The target was a DUF1871 domain-containing protein from Bacteroidota.

Target sequence: MKNIIKGINQILAEWDPLDLGGDISSDEYQSYVPQIMKHIKNEKSLTYCLEQIFINNLETGYDRNNDEHKKKLAAVVEKIIKLQT

Starting antibody Fv, numbered sequentially along each chain: VH: QVQLQQSGPGLVKPSQTLSLTCGISGDSVSNKLVIWNWLRQSPSRGLEWLGRTYYKGTWRNDYAVSMKSRITINPDTSRNQFSLQLNSVTPEDTAVYYCARKPRRIRPGIPAGFDVWGRGTLVTVSS VL: QSVLTQPPSASGTPGQRVTISCSGSSSFNEFLQVNWYQQVPGKPPKLLIYYNDERPSGVSDRFSGSKSGTSASLAISGLQSEDEADYYCEAYDASLGARVFGGGTKLTVL

Predicted complex (target, then binder):
């Protein structure tokens, strides 16, 4: 459980959806980890959760109709799911 | 303290372009943690969000679907401001126009609503 | 017409508690964030509540927000004459790809 939490934070920091830069991004997204943890057992639920965080909270410009945006998000979802194996 | 100063003409003829500028003091238009917005308010339609500009690796814009064909929002980093252009105006575009800052909710406690507004510019579209 | 519905008016007497509702075309969920604004005539809106129930620095704790599965509410306790204003809710609308505002509620302090 603790390793999964650290893993999610690391994945978000490396992804850096706001392009903040490595030193800044290491902890800037950690407040979302508890919300993400609620959805890690269901891929569709996790995908929706991350989409909503990007649209409503971070306001990254994520567009659900953009295939490149969805592809990048799907890669992050896959990394998070793999932390459980 | 962040303040927004609006400027631009208050009277525009139909079919012409409405142009407004929002100057920023106490913050940077290129602040990665903030989104810069234009809104308007009229008695018939109330408060309407028109669009936004923000920096994320490159400059980006999102516009209300109803406005996409007519609207342009441009940042100006050298003057620390951002502008609104609305083409082909009609009397239905008569409104008080506002620029507003909206911080991104990176973490709890960030006031991620429209937390700073310009004073408003009444733009009348009339012949 | 607004996708967020508010009553057009509300009233109360000094010292009372008043609530103003805001409902969308669909049920609210854990991801929807509702903001509230106060607007005194002749001035721009002022952020009153953000992220459903949080207050910016300098906003009185007489103002509180809440959200349920069907609507959001702004509550004003200890009503004062300076609370007489228009109040707007605001949220993201996924179908429009835009932030939208309620039609506003004119609060009268009797």
């Amino acid at each position: 459980m603790k390793n999964i939490i650290k893993g999610i934070n690391q994945i978000l920091a490396e992804w850096d959806p706001l392009d903040l830069g490595g030193d800044i991004s290491s902890d800037e997204y950690q407040s979302y980890v508890p919300q993400i943890m609620k959805h890690i057992k269901n891929e569709k639920s996790l995908t929706y959760c991350l989409e909503q965080i990007f649209i409503n909270n971070l306001e990254t410009g994520y567009d659900r109709n953009n295939d490149e945006h969805k592809k990048k998000l799907a890669a992050v979802v896959e990394k998070i799911i793999k932390l459980q194996t | 303290q962040v303040q927004l100063q609006q400027s631009g003409p208050g009277l525009v003829k139909p079919s012409q372009t409405l142009s407004l500028t929002c100057g920023i003091s106490g913050d940077s238009v290129s602040n990665k943690l903030v989104i810069w917005n234009w809104l308007r308010q009229s008695p018939s339609r109330g408060l309407e969000w028109l669009g936004r500009t923000y920096y994320k690796g490159t400059w980006r814009n999102d516009y209300a679907v109803s406005m996409k064909s007519r609207i342009t929002i441009n940042p100006d980093t050298s003057r620390n401001q951002f502008s609104l252009q609305l083409n082909s105006v009609t009397p239905e575009d008569t409104a008080v126009y506002y620029c507003a800052r909206k911080p991104r909710r990176i973490r709890p406690g960030i006031p991620a609503g429209f937390d700073v507004w310009g004073r408003g510019t009444l733009v009348t579209v009339s012949s | 017409q607004s996708v967020l519905t508010q009553p057009p008016s509300a009233s109360g007497t000094p010292g009372q508690r008043v609530t103003i509702s805001c409902s969308g075309s669909s049920s609210f969920n854990e991801f929807l964030q509702v903001n509230w604004y106060q607007q005194v005539p002749g001035k721009p809106p002022k952020l009153l509540i953000y992220y459903n129930d949080e207050r910016p620095s300098g906003v009185s704790d007489r103002f509180s927000g809440s959200k349920s599965g069907t609507s959001a509410s702004l509550a004003i306790s200890g009503l004062q004459s300076e609370d007489e204003a228009d109040y707007y809710c605001e949220a993201y609308d996924a179908s429009l790809g835009a932030r939208v505002f309620g039609g506003g509620t004119k609060l009268t302090v009797l």

All structures and outcomes came from computational prediction, and none was measured in an experiment.

## Trial 1

With heavy p.Lys102His + light p.Gln33Thr, predicted binding was much weaker than for the template, the best design so far (here the starting antibody). Heavy Lys102 in CDR-H3 had formed a salt bridge with target Glu59, and light Gln33 a hydrogen bond with target Asn57. The variant could not be placed reliably on the target, so its contacts were unknown.

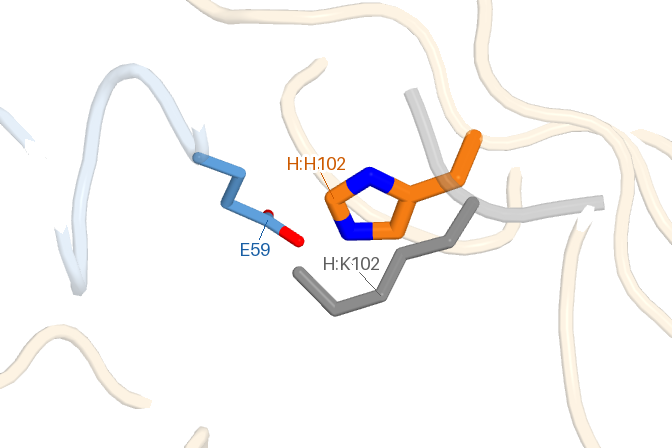
Heavy p.Lys102His near target Glu59, with the old side chain gray, the new one orange and target residues blue. These views use one predicted model apiece and draw its polar contacts as dashes; a bond that most other predictions lack is treated as absent in the text.

## Trial 2

Heavy p.Arg60Tyr, in CDR-H2, was predicted to be beneficial and entered the template. Neither side chain touched the target consistently. Elsewhere, heavy Pro108 came to rest against target Ser31, while heavy Lys56 stopped packing on target Thr60 and light Tyr51 lost its hydrogen bond to target Asn57. These shifts did not clearly explain the gain.

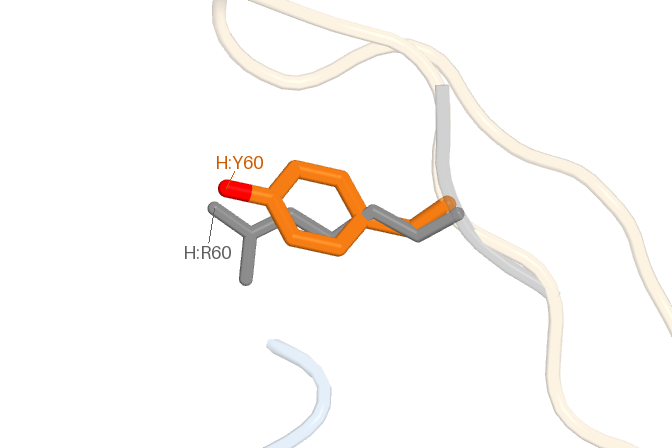
Heavy p.Arg60Tyr, with no target residue near enough to be drawn.

## Trial 3

Heavy p.Lys56Leu + light p.Ala94Leu gave a better predicted binder, which became the template. Heavy Leu56 gave up the lysine's hydrogen bond to the target Thr60 backbone but packed against both Leu18 and Thr60. In CDR-L3, light Leu94 reached target Ile55, which alanine had not. Heavy Lys32 also gained a salt bridge to target Asp19. Added nonpolar contact plausibly helped, although neither leucine was tested alone.

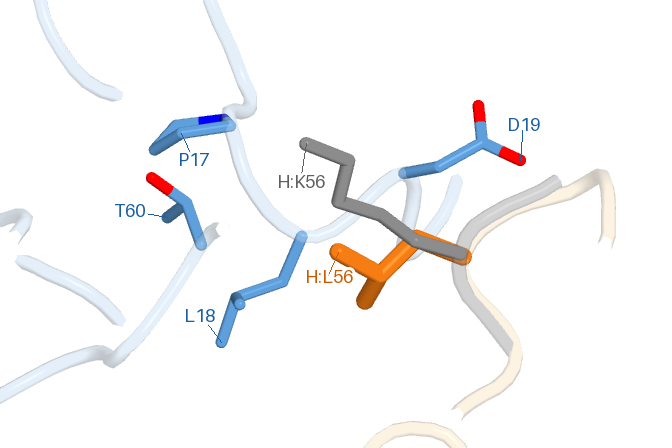
Heavy p.Lys56Leu beside target Pro17, Leu18, Asp19 and Thr60.

## Trial 4

Predicted binding was weaker with heavy p.Arg105Ile. Like arginine, isoleucine packed against target Asn57 and used its backbone to hydrogen-bond with Tyr32 and Asn57. The contacts therefore left the loss unexplained, though arginine's charge may have suited the acidic surface nearby.

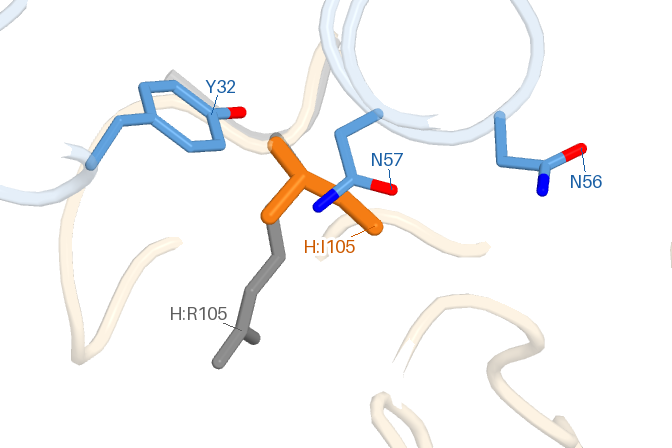
Heavy p.Arg105Ile with target Tyr32, Asn56 and Asn57.

## Trial 5

Light p.Leu32Ile, in CDR-L1, was predicted to be neutral, and the template was kept. Leucine had made no stable contact, and isoleucine only grazed target Asn56. Neighbouring light Gln33 lost its hydrogen bond to target Asn57 at no evident cost, suggesting that this bond contributed little.

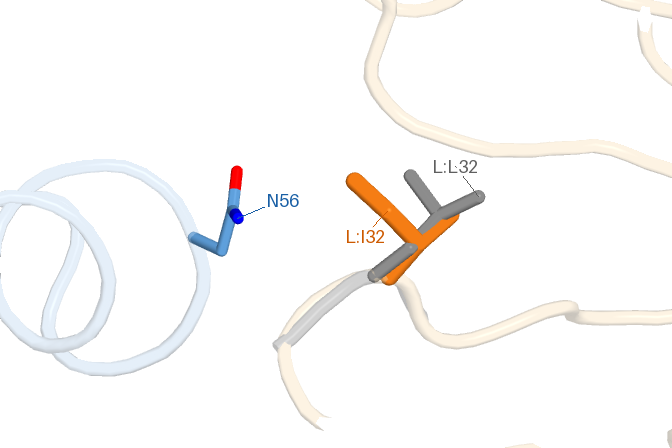
Light p.Leu32Ile near target Asn56.

## Trial 6

Heavy p.Lys32Pro + heavy p.Arg107Lys produced a poorer predicted binder. In CDR-H1, heavy Lys32 had engaged target Asp19 through a salt bridge and a hydrogen bond to its backbone, while packing against Asp19 and Leu20. Proline, short and uncharged, merely brushed target Leu18. Because heavy Lys107 preserved the salt bridge to target Glu28, the proline was the likelier cause.

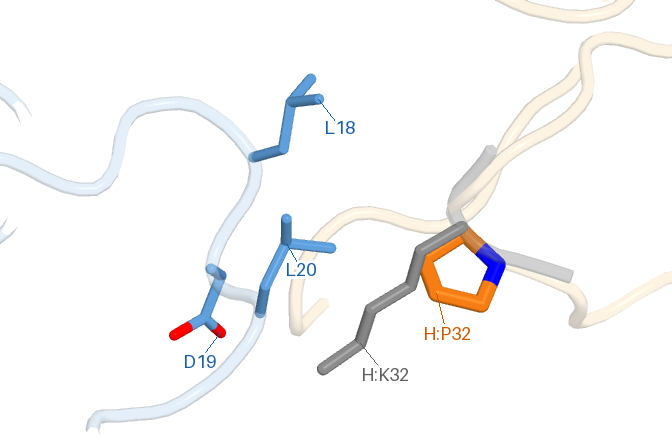
Heavy p.Lys32Pro beside target Leu18, Asp19 and Leu20.

## Trial 7

Heavy p.Tyr54Gly + heavy p.Ile106Ser strengthened predicted binding, and both were carried forward. Heavy Ile106 had packed against target Leu18 and Glu28 and made a backbone hydrogen bond to Ser31. Serine stayed against Glu28 and hydrogen-bonded to it, a natural pairing of hydroxyl and carboxylate.

Glycine removed heavy Tyr54's contact with target Thr60, but heavy Tyr60 now packed there and hydrogen-bonded to the target Glu59 backbone. Removing one ring may have made room for the other, though either replacement could have driven the gain.

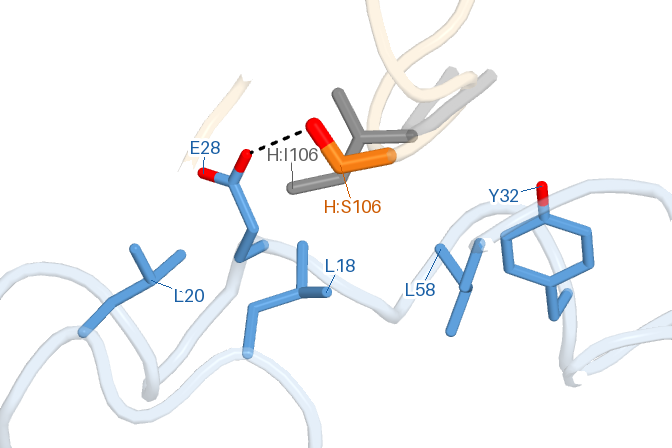
Heavy p.Ile106Ser among target Leu18, Leu20, Glu28, Tyr32 and Leu58.

## Trial 8

Heavy p.Tyr60Pro was predicted to be deleterious. Tyrosine had lain against target Thr60 and Gly61 and bonded to the Glu59 backbone, whereas proline scarcely reached Thr60. Heavy Arg52 also traded its salt bridge with target Glu59 for a hydrogen bond to that residue's backbone. The tyrosine seemed to have become a working part of the interface.

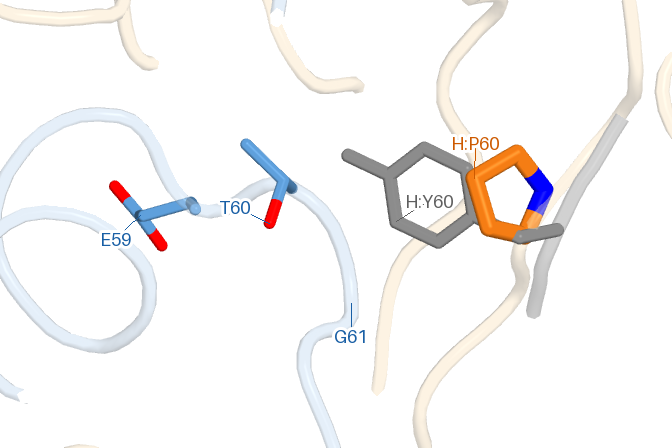
Heavy p.Tyr60Pro beside target Glu59, Thr60 and Gly61.

## Trial 9

For heavy p.Arg107Tyr + light p.Phe31Tyr, predicted binding was weaker. Heavy Arg107 had by now formed salt bridges with target Asp27 and Glu28, and tyrosine kept only the packing against Glu28. Light Tyr31 retained phenylalanine's contacts with target Gln35, Tyr48, Cys49, Gln52 and Asn56, adding a hydrogen bond to His39. The lost charge was thus the more probable explanation.

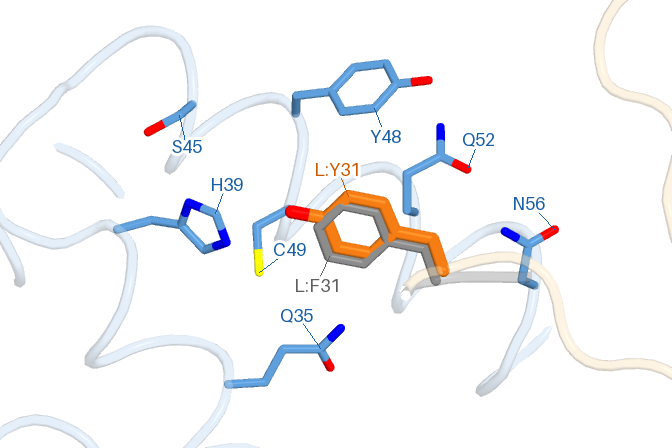
Light p.Phe31Tyr among target Gln35, His39, Tyr48, Cys49, Gln52 and Asn56.

## Trial 10

The variant with heavy p.Ser106Lys + light p.Leu32Gly was a poorer predicted binder. Heavy Lys106 replaced serine's hydrogen bond to target Glu28 with a salt bridge and also contacted Leu18 and Ser31. However, heavy Arg107 lost its pairing with target Asp27 and its packing on Glu28, so the adjacent cations may have competed. Light Gly32 grazed target Asn56 as leucine had, but could have loosened its loop.

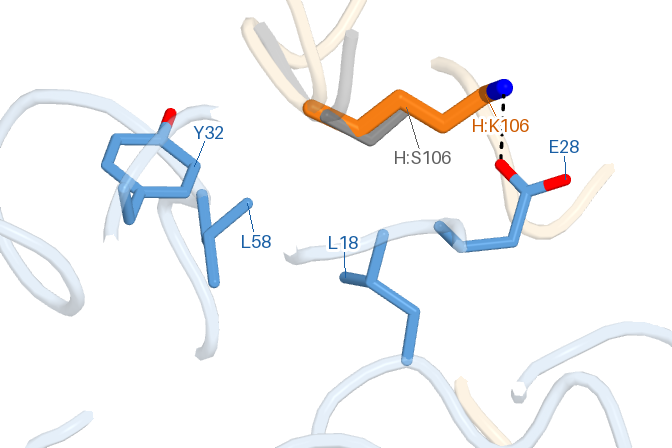
Heavy p.Ser106Lys with target Leu18, Glu28, Tyr32 and Leu58.

## Trial 11

Heavy p.Lys102His + light p.Phe31Met was predicted to be strongly deleterious. Histidine, shorter than lysine and usually uncharged, offered target Glu59 a hydrogen bond in place of the salt bridge and packing. Methionine held none of phenylalanine's contacts around target Tyr48, and light Glu30 lost its hydrogen bond to target His39. With both sites disturbed, their shares of the loss were unclear.

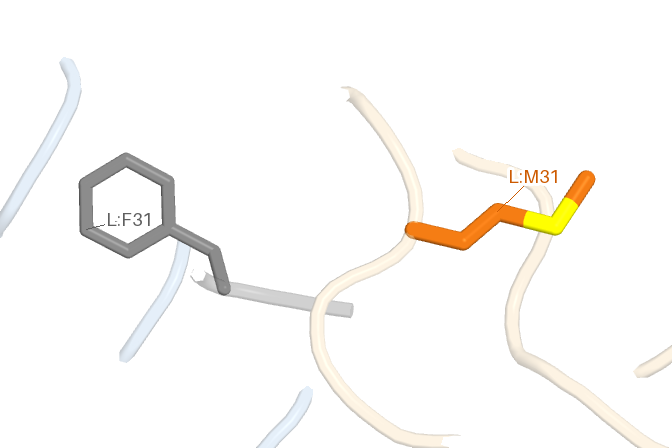
Light p.Phe31Met, with the old binder laid onto the new pose and no target residue near enough to be drawn.

## Trial 12

On its own, heavy p.Arg107Val weakened predicted binding. Valine still packed against target Glu28 but could not form arginine's salt bridges with Asp27 and Glu28. As with tyrosine in trial 9, packing apparently could not substitute for positive charge at this acidic patch.

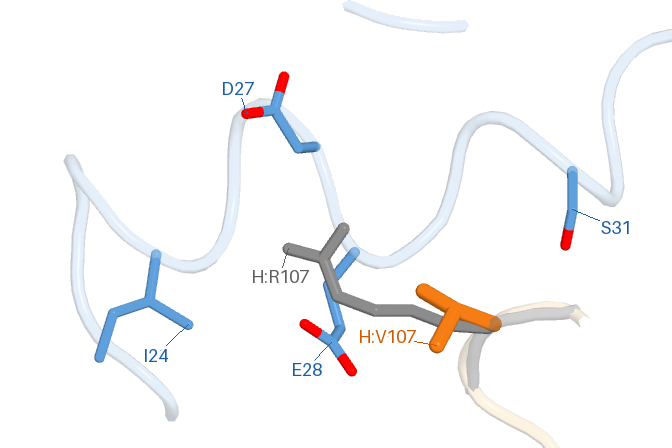
Heavy p.Arg107Val near target Ile24, Asp27, Glu28 and Ser31.

## Trial 13

Heavy p.Lys102Thr yielded a far poorer predicted binder. Threonine lost the salt bridge and made only marginal contact with target Glu59. The disturbance spread: heavy Lys32 stopped packing on target Leu20, heavy Arg105 stopped packing on Asn57, and light Leu94 moved from Ile55 to Tyr48. This single replacement suggested that the lysine anchored the wider interface, consistent with both histidine variants.

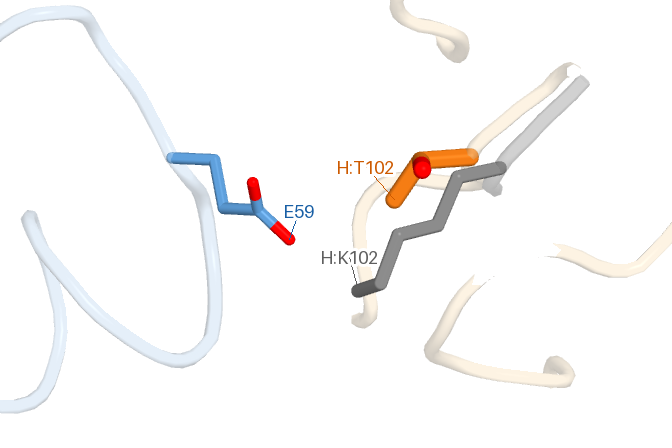
Heavy p.Lys102Thr beside target Glu59.

## Trial 14

Predicted binding was much weaker with heavy p.Arg52Asn + heavy p.Arg105Leu. In CDR-H2, the shorter, neutral Asn52 no longer engaged target Glu59, arginine's salt-bridge partner. Heavy Leu105 kept the contacts with target Tyr32 and Asn57, while light Leu94 left target Ile55. The broken salt bridge probably mattered, but trial 4 had shown that replacing Arg105 could be costly even with its contacts intact.

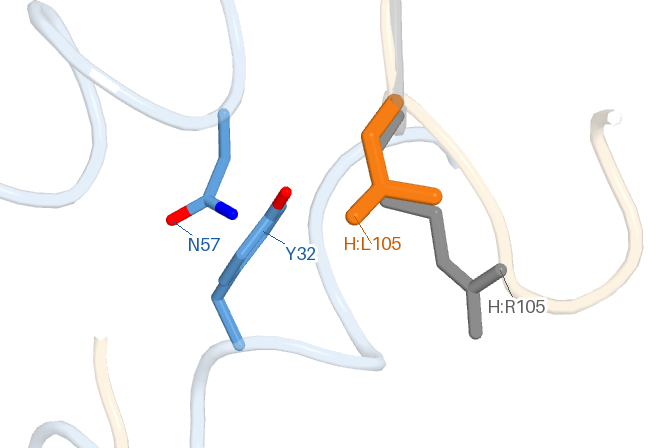
Heavy p.Arg105Leu with target Tyr32 and Asn57.

## Trial 15

Heavy p.Arg105Thr was predicted to be deleterious. Threonine hydrogen-bonded to target Glu28 but lost the contacts with Tyr32 and Asn57. Heavy Ser106 shifted its hydrogen bonding to the target Glu28 backbone and Ser31, and heavy Pro108 left Ser31. The loop appeared to have rearranged, although the isoleucine result suggested that arginine supplied something beyond these contacts.

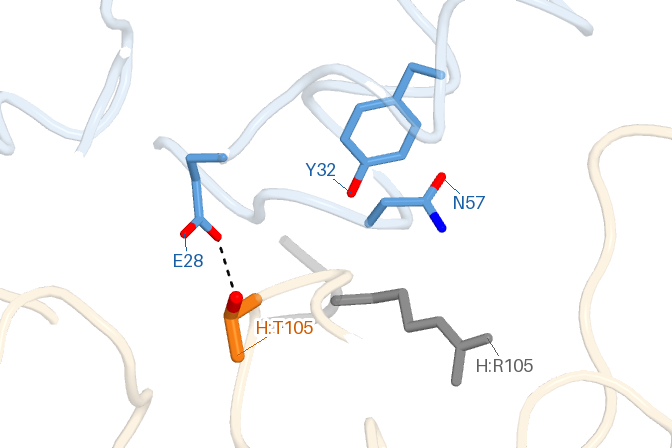
Heavy p.Arg105Thr with target Glu28, Tyr32 and Asn57.

## Trial 16

Heavy p.Arg52Leu + heavy p.Tyr60Lys made a much poorer predicted binder. The pair removed the arginine that had paired with target Glu59 and the tyrosine that had covered Thr60 and Gly61. No reliable complex was predicted, so the new side chains could not be assessed separately.

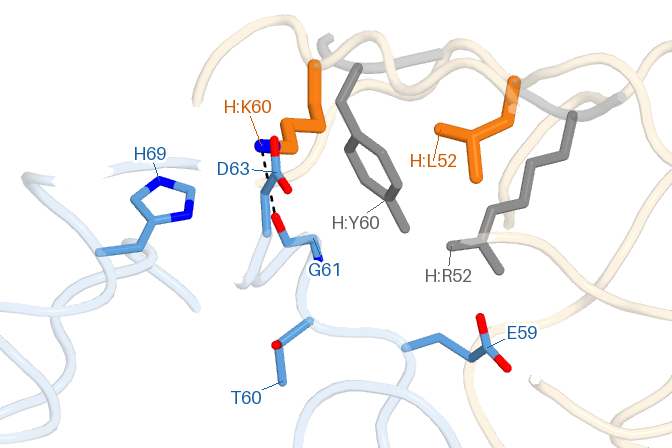
Heavy p.Arg52Leu + heavy p.Tyr60Lys near target Glu59, Thr60, Gly61, Asp63 and His69.

## The final design

The best design was the template from trial 7, a far better predicted binder than the starting antibody, with a confidently modelled interface. It carried heavy p.Tyr54Gly + p.Lys56Leu + p.Arg60Tyr + p.Ile106Ser and light p.Ala94Leu.

Final sequence: VH: QVQLQQSGPGLVKPSQTLSLTCGISGDSVSNKLVIWNWLRQSPSRGLEWLGRTGYLGTWYNDYAVSMKSRITINPDTSRNQFSLQLNSVTPEDTAVYYCARKPRRSRPGIPAGFDVWGRGTLVTVSS VL: QSVLTQPPSASGTPGQRVTISCSGSSSFNEFLQVNWYQQVPGKPPKLLIYYNDERPSGVSDRFSGSKSGTSASLAISGLQSEDEADYYCEAYDLSLGARVFGGGTKLTVL

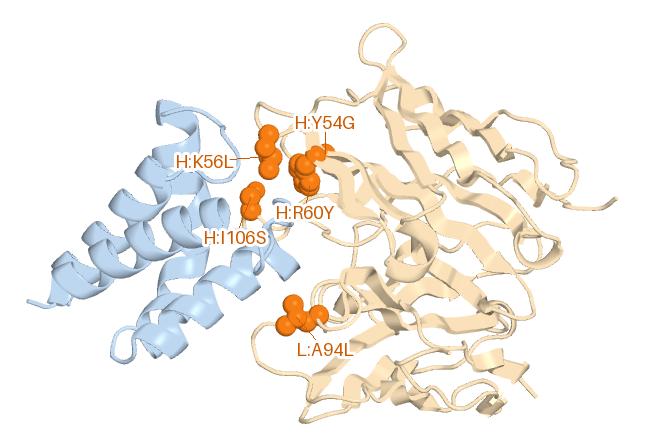
The final complex, with the target pale blue, the binder pale orange and side chains that differ from the start as orange spheres.

Above all, the predictions favored long, positively charged side chains around target Glu59, which paired with heavy Lys102, heavy Arg52 and light Arg99. Every variant lacking heavy Lys102 or Arg52 fared far worse, although only Lys102 was replaced alone. Positive charge also suited heavy 107, facing target Asp27 and Glu28, and probably heavy 32, facing Asp19. Arginine was preferred at heavy 105, whose backbone bonded to target Tyr32 and Asn57.

Around these charges, the favored design placed leucines at heavy 56 and light 94 against target Leu18 and Ile55, tyrosine at heavy 60 over target Thr60 and Gly61, and an aromatic ring at light 31 against target Tyr48. Small residues served at heavy 54 and 106, though they were introduced only together. The predictions argued against neutralizing the salt-bridge positions or putting proline at heavy 60 and, less certainly, against proline at heavy 32, methionine at light 31 or an extra cation at heavy 106.